Q: The target is the ArnR1-like winged helix-turn-helix domain-containing protein from Candidatus Nitrosocosmicus oleophilus.

Target sequence: MRQNVVNTIMNHECTNNNNNNPDPVYLKVVIIEPILLTCIDGSSFSEIDRCLQRVVLTSELVLREYIYYLLNSSFISYNGIEKKYFIEPAGLELLEIIYVQVERKIVEYSDLTLKIE

Starting minibinder sequence: MLEGLTPEERRLLEELERALEEVERNPTAENISHAGQIWKRLVEAMRKNGSPPEYIKEVSKEFLRTLRRLPEVFYGLKVPYIRLLVEVLREAQ

The predicted pose of the binder on its target:
């Protein structure tokens, strides 16, 4: 699953049909990156939402969907005692890959998406 | 927790704290890059001296908070610093 992260991050303009995956989910990197960054030191939902609002306007519903997929993909985890989300090793790897793509300037940062299968 | 810092590391940490205060007052590319260079020197010194990644994470907390607050126009400035931090944290795993 994680071995396809590089091939999964794609330019939204280059996204094609994928008949091997019923109903693929595409997540915007401009939303993922702030969530992952905020979770390095651990963050509550409210803290993530507040940090995200400074970068991009998203609804709480959209944020909950992003967190759901990041949890299910093991990019972040939830600590119920602290009531905080923490970045996982896979999330650190994803964050590094995102910045490599941005640094290469192959595509616009705002056009990057992560495909969840 | 930070009592194991060398005199040079402690001096860099104090300089970093002052540089971050200046970024808070006046967030310019120059001020951000200045703080980032001091932070990078601190982290490199700590890695060279074998400091545990948790110590490096601890001295990096305020810098990370500053990076999280940067306006979008400064996104490119944070990339080399976040990549270094991620590298350090992944080595602990």
């Amino acid at each position: 699953m994680r071995q396809n992260v590089v091939n999964t991050i794609m330019n939204h303009e280059c996204t094609n049909n994928n008949n091997n995956n019923p109903d693929p989910v595409y997540l915007k990197v401009v939303i993922i990156e702030p969530i992952l960054l905020t979770c390095i030191d651990g963050s509550s939902f409210s803290e993530i939402d507040r940090c995200l609002q400074r970068v991009v306007l998203t609804s709480e519903l959209v944020l909950r969907e992003y967190i759901y997929y990041l949890l299910n993909s093991s990019f972040i985890s939830y600590n119920g005692i602290e009531k905080k989300y923490f970045i996982e090793p896979a999330g650190l790897e994803l964050l590094e890959i995102i910045y490599v793509q941005v640094e290469r300037k192959i595509v616009e940062y705002s056009d990057l998406t992560l495909k969840i299968e | 927790m930070l009592e194991g810092l060398t005199p040079e590391e402690r001096r860099l940490l104090e300089e970093l704290e002052r540089a971050l205060e200046e970024v808070e007052r006046n967030p310019t590319a120059e001020n951000i890059s200045h703080a980032g260079q001091i932070w990078k020197r601190l982290v490199e010194a700590m890695r060279k001296n074998g400091s545990p990644p948790e110590y490096i994470k601890e001295v990096s907390k305020e810098f990370l908070r500053t990076l999280r607050r940067l306006p979008e126009v400064f996104y490119g400035l944070k990339v080399p610093y976040i990549r270094l931090l991620v590298e350090v944290l992944r080595e602990a795993q």

A: All structures and outcomes here are computed predictions, and none has been tested experimentally.

Q: Give me a call on R to M at position 83 of the binder: keep, cut, or indifferent?

A: Cut; predicted binding worsens sharply. R83, on helix 4, lies against target Y99 and forms a salt bridge with target E103. Methionine cannot make that charge pair, which may matter in this setting, and the mutant has no reliable placement on the target. The starting sequence remains the working design.

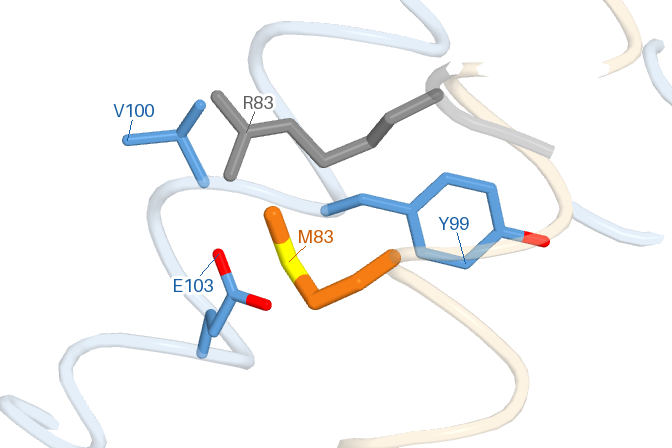
R to M at position 83 near target Y99, V100 and E103, with the old side chain gray, the new one orange and target residues blue. Each close-up shows one of several predicted models, with close polar atoms joined by dashes; only those that persist from model to model count as bonds in the text.

Q: Is Q to L at position 93 an upgrade?

A: No, a large predicted downgrade. Q93, the binder's last residue, rests on target P89. With leucine there, the binding arrangement becomes uncertain. That small original contact does not explain so large a loss.

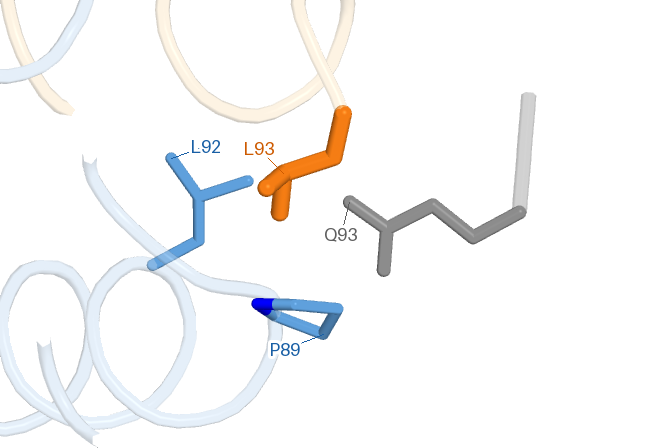
Q to L at position 93 beside target P89 and L92.

Q: What is your verdict on R to K at position 68: a help, a hindrance, or neither?

A: Neither, really, as modelled, so arginine stays. On helix 3, R68 leans on target L37 and T38. Lysine gives up L37 but still touches T38, hydrogen-bonds to its backbone and pairs with target D41. Binder L64 also reaches D41. The two positive side chains seem to serve about equally.

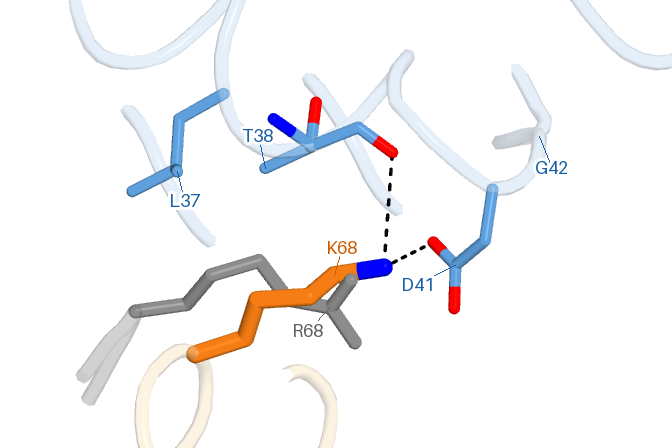
R to K at position 68 among target L37, T38 and D41.

Q: Take K to D at position 57, R to Y at 68, V to T at 86 and Q to L at 93. Should I expect them to leave binding intact, or change it?

A: Expect a change, much for the worse. No dependable complex emerges. Originally, binder K57 hydrogen-bonds to the backbone of target I40, R68 meets target L37 and T38, and V86 sits on target L92. Leucine 93 is damaging alone, so the other mutations cannot be judged separately.

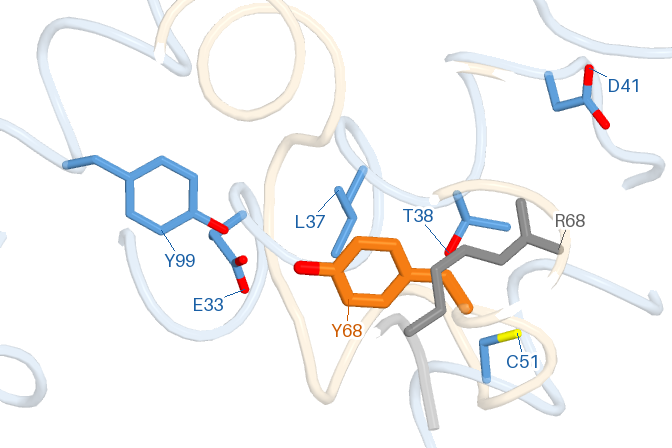
R to Y at position 68 near target L37, T38 and D41.

Q: Would L to Y at position 64 tighten or loosen the grip on the target?

A: Neither, the predictions suggest. L64, on helix 3, only grazes target L37 and I40. The larger tyrosine settles against target I40 and D41, while binder R65 pairs with D41 and binder L89 reaches I40. More contact brings no clear benefit, and leucine stays.

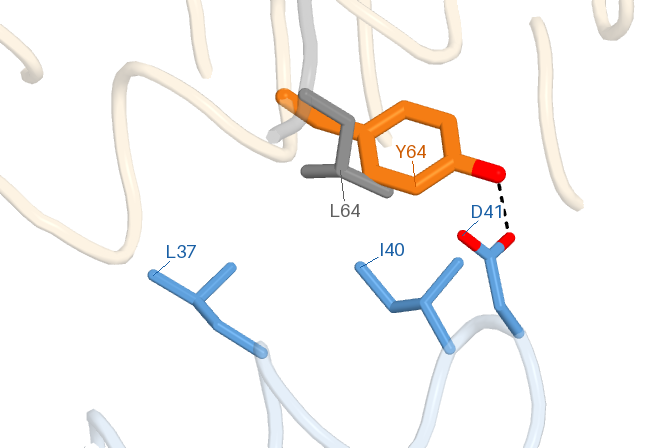
L to Y at position 64 beside target L37, I40 and D41.

Q: How would you characterise the impact on the bound state of E to K at position 72, K to E at 78, V to Y at 79 and I to V at 82?

A: It is predicted to be destabilised, with no trustworthy pose. Binder E72 has no lasting contact, but K78, V79 and I82 all surround target Y99. K78 also pairs with target E33, which glutamate could repel. Tyrosine may crowd position 79, and valine may fall short of target L37 and L95, which I82 touches. Any of these could contribute.

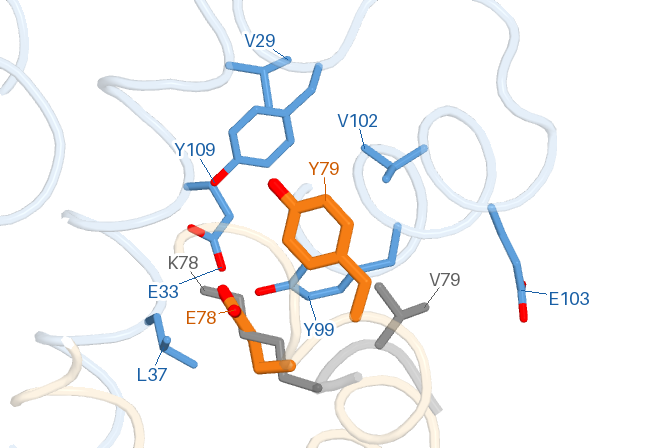
V to Y at position 79 and K to E at 78 near target E33, Y99 and E103.

Q: Keep, cut, or indifferent on R to H at position 69, K to R at 78, R to K at 83 and Q to N at 93?

A: Cut; computed binding worsens. Some changes look attractive: H69 replaces a positive charge near target R54 with a hydrogen bond to it, and R78 retains the target E33 pairing while hydrogen-bonding to target Y99. But K83 loses Y99 and E103, merely brushing target L92 and E96, and N93 leaves target P89. The losses may outweigh the gains.

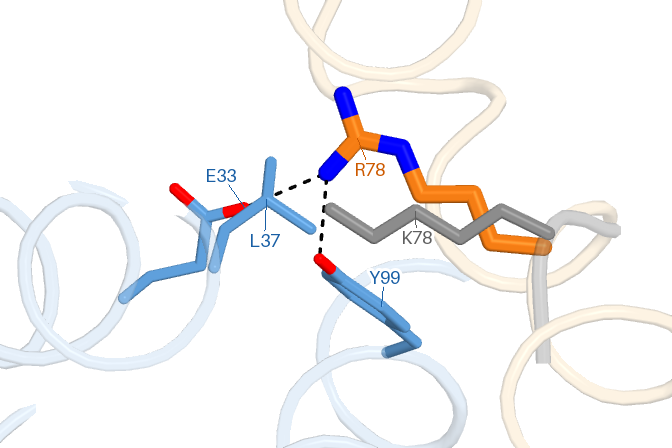
K to R at position 78 beside target E33, L37 and Y99.

Q: Is E to R at position 87 an upgrade?

A: Yes, a large predicted upgrade, and this becomes the working design. E87, on helix 4, has no stable target contact, whereas arginine forms a salt bridge with target E96. A positive charge plausibly suits this acidic stretch better than a negative one.

On binder helix 3, K61 gains contact with target I40, R65 pairs with target D41, and R68 hydrogen-bonds to target T38. In exchange, binder K78 loses target E33, and V79 leaves target Y99 and E103.

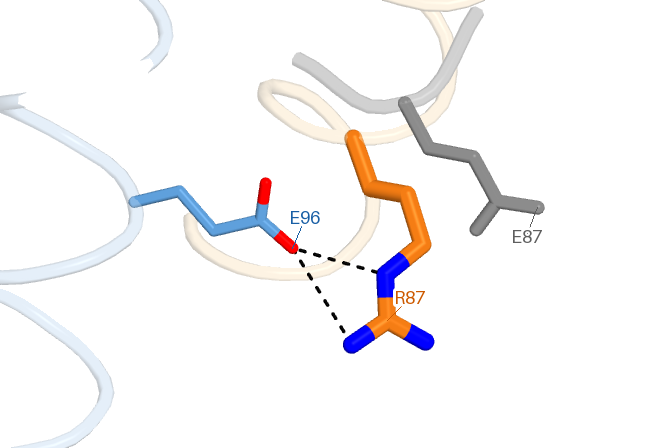
E to R at position 87 facing target E96.

Q: Are K to E at position 61, E to P at 72, V to I at 79 and R to Y at 83 a help, a hindrance, or neither?

A: A serious hindrance in the predictions, which no longer settle on a bound arrangement. In the working design, K61 touches target I40, E72 skims target R54 and V55, V79 meets target V102, and R83 spans target Y99, V100 and E103. Proline could constrain the loop and tyrosine removes a salt bridge, but no single cause is isolated.

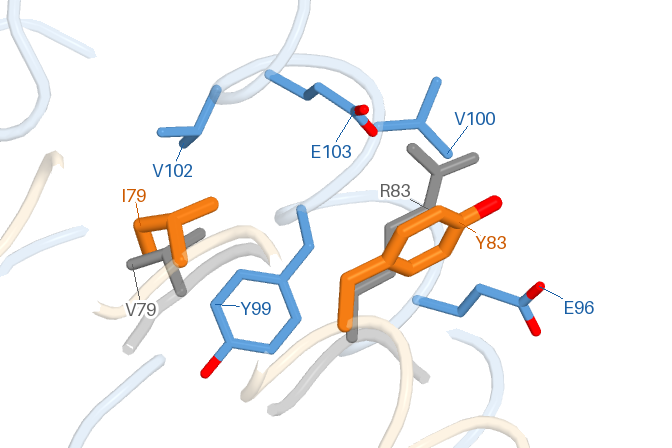
R to Y at position 83 and V to I at 79 near target Y99, V100, V102 and E103.

Q: Should I expect R to L at position 90 to leave binding intact, or change it?

A: Expect a change for the better, and it joins the working design. R90, late in helix 4, lies on target L92 and E93 and pairs with target E96. Leucine keeps the first two contacts and drops the salt bridge, while binder Q93 moves from target L92 to P89. With binder R87 already serving E96, a nonpolar partner for L92 may be worth more than another charge.

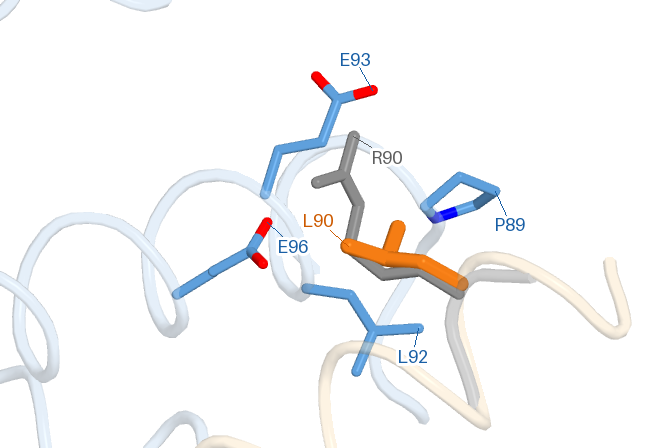
R to L at position 90 among target L92, E93 and E96.

Q: Would V to E at position 73 tighten or loosen the grip?

A: Loosen it, as modelled. Neither side chain at this loop position holds a target contact, so the contacts offer no explanation. An effect on loop shape or overall charge is possible.

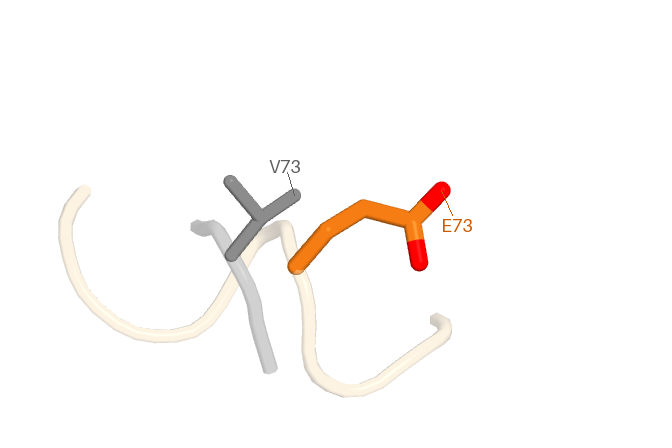
V to E at position 73, with no target residue close enough to draw.

Q: How does R to A at position 83 affect the bound state?

A: The computed bound state is destabilised. Alanine still touches target Y99 but loses target V100 and the E103 salt bridge. The binder shifts: its Y75 and Q93 pick up target V55 and L92, while its K61 loses target I40 and its L64 and R68 lose target L37. Alanine is probably too small to steady helix 4 here.

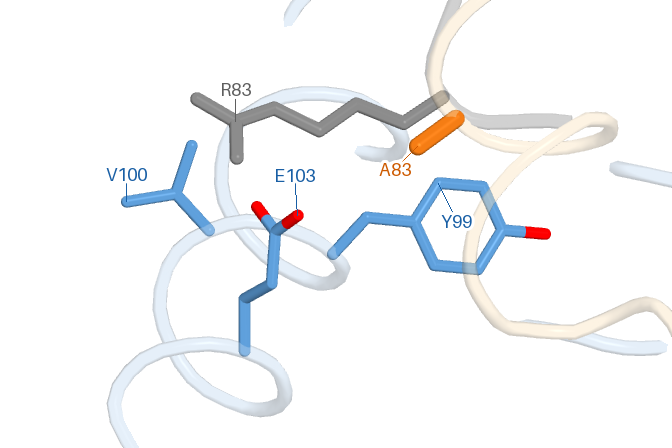
R to A at position 83 beside target Y99, V100 and E103.

Q: Give me a call on R to E at position 68.

A: Cut; predicted binding worsens. Glutamate retains target L37 but loses both the packing and the hydrogen bond with target T38. Binder I82 gains L37, while binder K61 loses target I40. Since lysine is tolerated here, positive charge probably suits the neighbourhood of target D41.

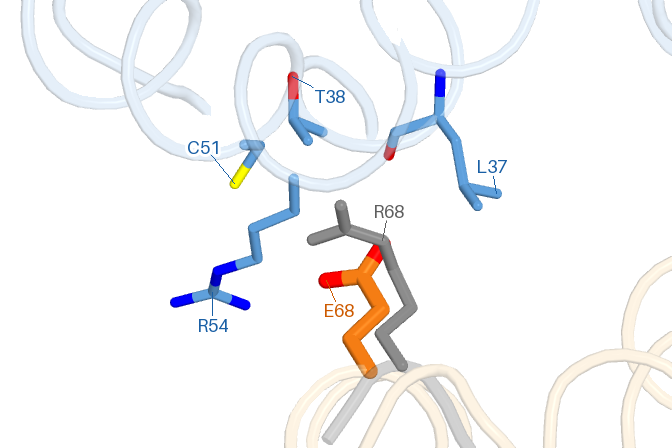
R to E at position 68 near target L37 and T38.

Q: Is it an upgrade to combine A to L at position 45, L to V at 70, V to R at 73 and Y to R at 75?

A: No, a steep predicted downgrade, with no credible docking. Of these binder residues, only Y75 has a persistent target contact, with V102, and arginine may suit that nonpolar partner poorly. The mutations in helix 2 and the loop could instead disturb the binder's own shape.

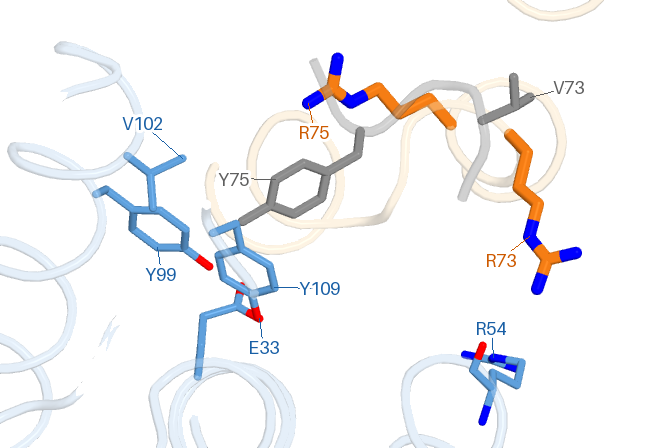
Y to R at position 75 and V to R at 73 near target R54, V102 and Y109.

Q: What is your verdict on R to Y at position 87?

A: A major hindrance to predicted binding. Tyrosine cannot reproduce the arginine's salt bridge with target E96, and the mutant's position on the target becomes doubtful. Bulk and a hydroxyl group appear to be poor substitutes for charge.

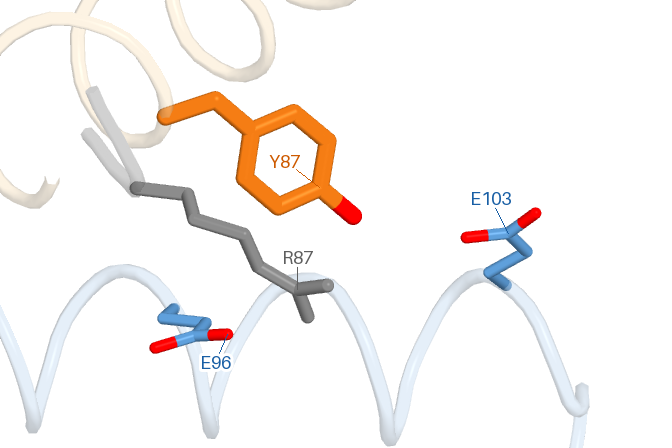
R to Y at position 87 near target E96 and E103.

Q: Should I expect V to L at position 86 to leave binding intact?

A: Expect a change for the worse. V86, on helix 4, nestles among target L92, L95, E96 and Y99. Leucine keeps only L95 and Y99, and binder L89 loses target I40 and L92. Binder V79 gains target Y99 and E103, and R83 adds packing against E103, without compensating. The larger side chain may prop this end of the helix away.

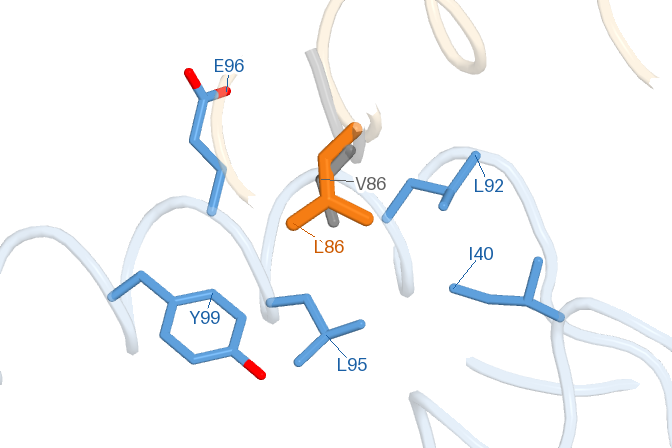
V to L at position 86 among target L92, L95, E96 and Y99.

Q: Would R to M at position 87 tighten or loosen the grip?

A: Loosen it greatly, the predictions say, leaving no well-defined complex. Methionine is long and flexible like arginine but has no charge to offer target E96. Together with the tyrosine mutant, this points to the salt bridge as what matters.

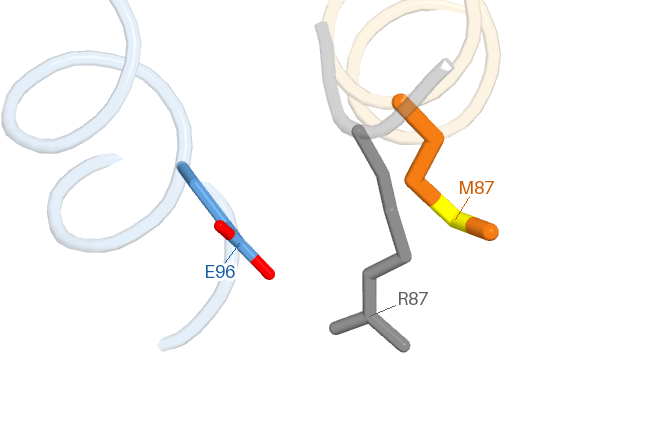
R to M at position 87 facing target E96.

Q: How would you characterise the impact of E to R at position 17, K to R at 78, R to L at 83 and L to A at 85?

A: The bound state is predicted to be stabilised, and all four enter the working design. Binder positions 17, 78 and 85 have no sustained target contact before or after. L83 gives up the target E103 salt bridge but lies across target E96, Y99 and V100.

Binder R69 gains a backbone hydrogen bond with target R54, I82 reaches target L37, and R87 packs against E96. Binder L64 loses L37, R68 loses its hydrogen bond to target T38, and Q93 leaves target P89. Leucine's branched shape may suit the Y99 and V100 surface, but no mutant isolates it, so the credit is shared.

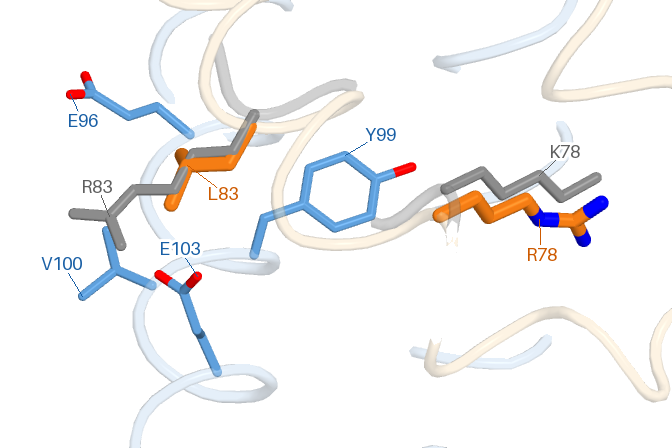
R to L at position 83 and K to R at 78 near target E96, Y99, V100 and E103.

Q: Keep, cut, or indifferent on R to K at position 65, R to W at 69, E to Y at 72 and R to L at 87?

A: Cut; predicted binding worsens sharply. K65 preserves the target D41 pairing, W69 keeps the backbone bond with target R54 and adds packing on R54 and C51, and Y72 trades target V55 for Y109. Binder R68 also hydrogen-bonds to the backbone of target T38. L87 touches target E96 without a salt bridge, the likeliest cause given the other replacements of R87, though it is not isolated here.

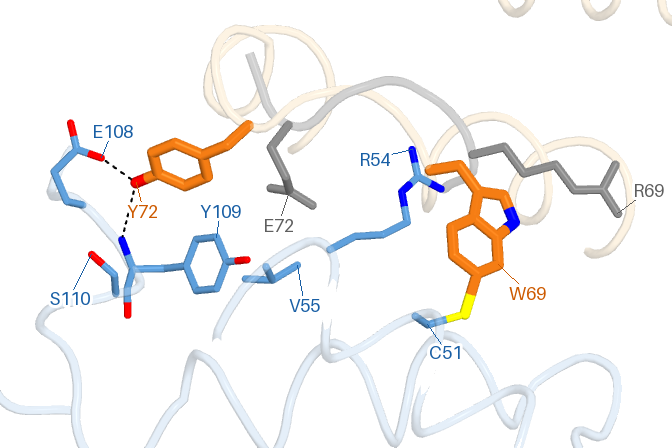
R to W at position 69 and E to Y at 72 near target C51, R54, V55 and Y109.

Q: Which design comes out best overall?

A: The one carrying E to R at position 17, K to R at 78, R to L at 83, L to A at 85, E to R at 87 and R to L at 90. It is predicted to bind far better than the start, with a confidently modelled interface.

Final sequence: MLEGLTPEERRLLEELRRALEEVERNPTAENISHAGQIWKRLVEAMRKNGSPPEYIKEVSKEFLRTLRRLPEVFYGLRVPYILLAVRVLLEAQ

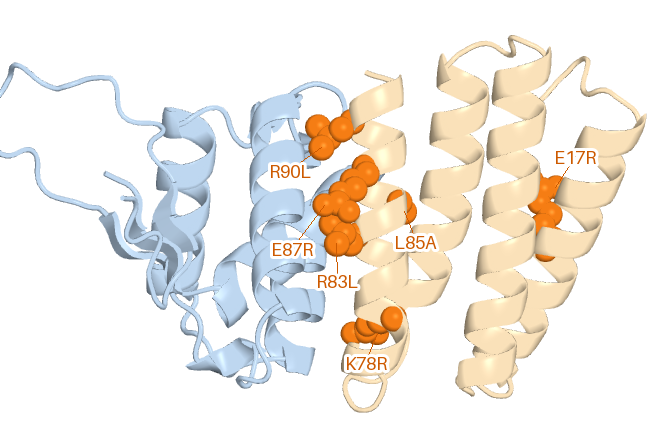
The final complex, with the target pale blue, the binder pale orange and side chains that differ from the start as orange spheres.

Q: What does this target want from a binder?

A: The predictions favor a largely nonpolar helix 4 face, with binder V79, I82, L83, V86, L89 and L90 covering target L37, I40, L92, L95, Y99, V100 and V102. Most clearly, they favor arginine at binder position 87, paired with target E96. With that in place, leucine does better than arginine at 90, and compact valine beats leucine at 86. Position 83 seems to depend on context: leucine works within the final combination, while methionine and alanine each do worse than arginine in earlier designs.

On helix 3, they favor positive side chains at 65 and 68 near target D41, beside binder K61 and L64 on target I40. Binder residues 69 and 70 make backbone hydrogen bonds with target R54, and binder Y75 rests on target Y109.

They disfavor uncharged replacements for binder R87, glutamate at 68 or 73, and leucine at 93. Extra contacts alone do not assure better predicted binding, especially when the pairing with target E96 is lost.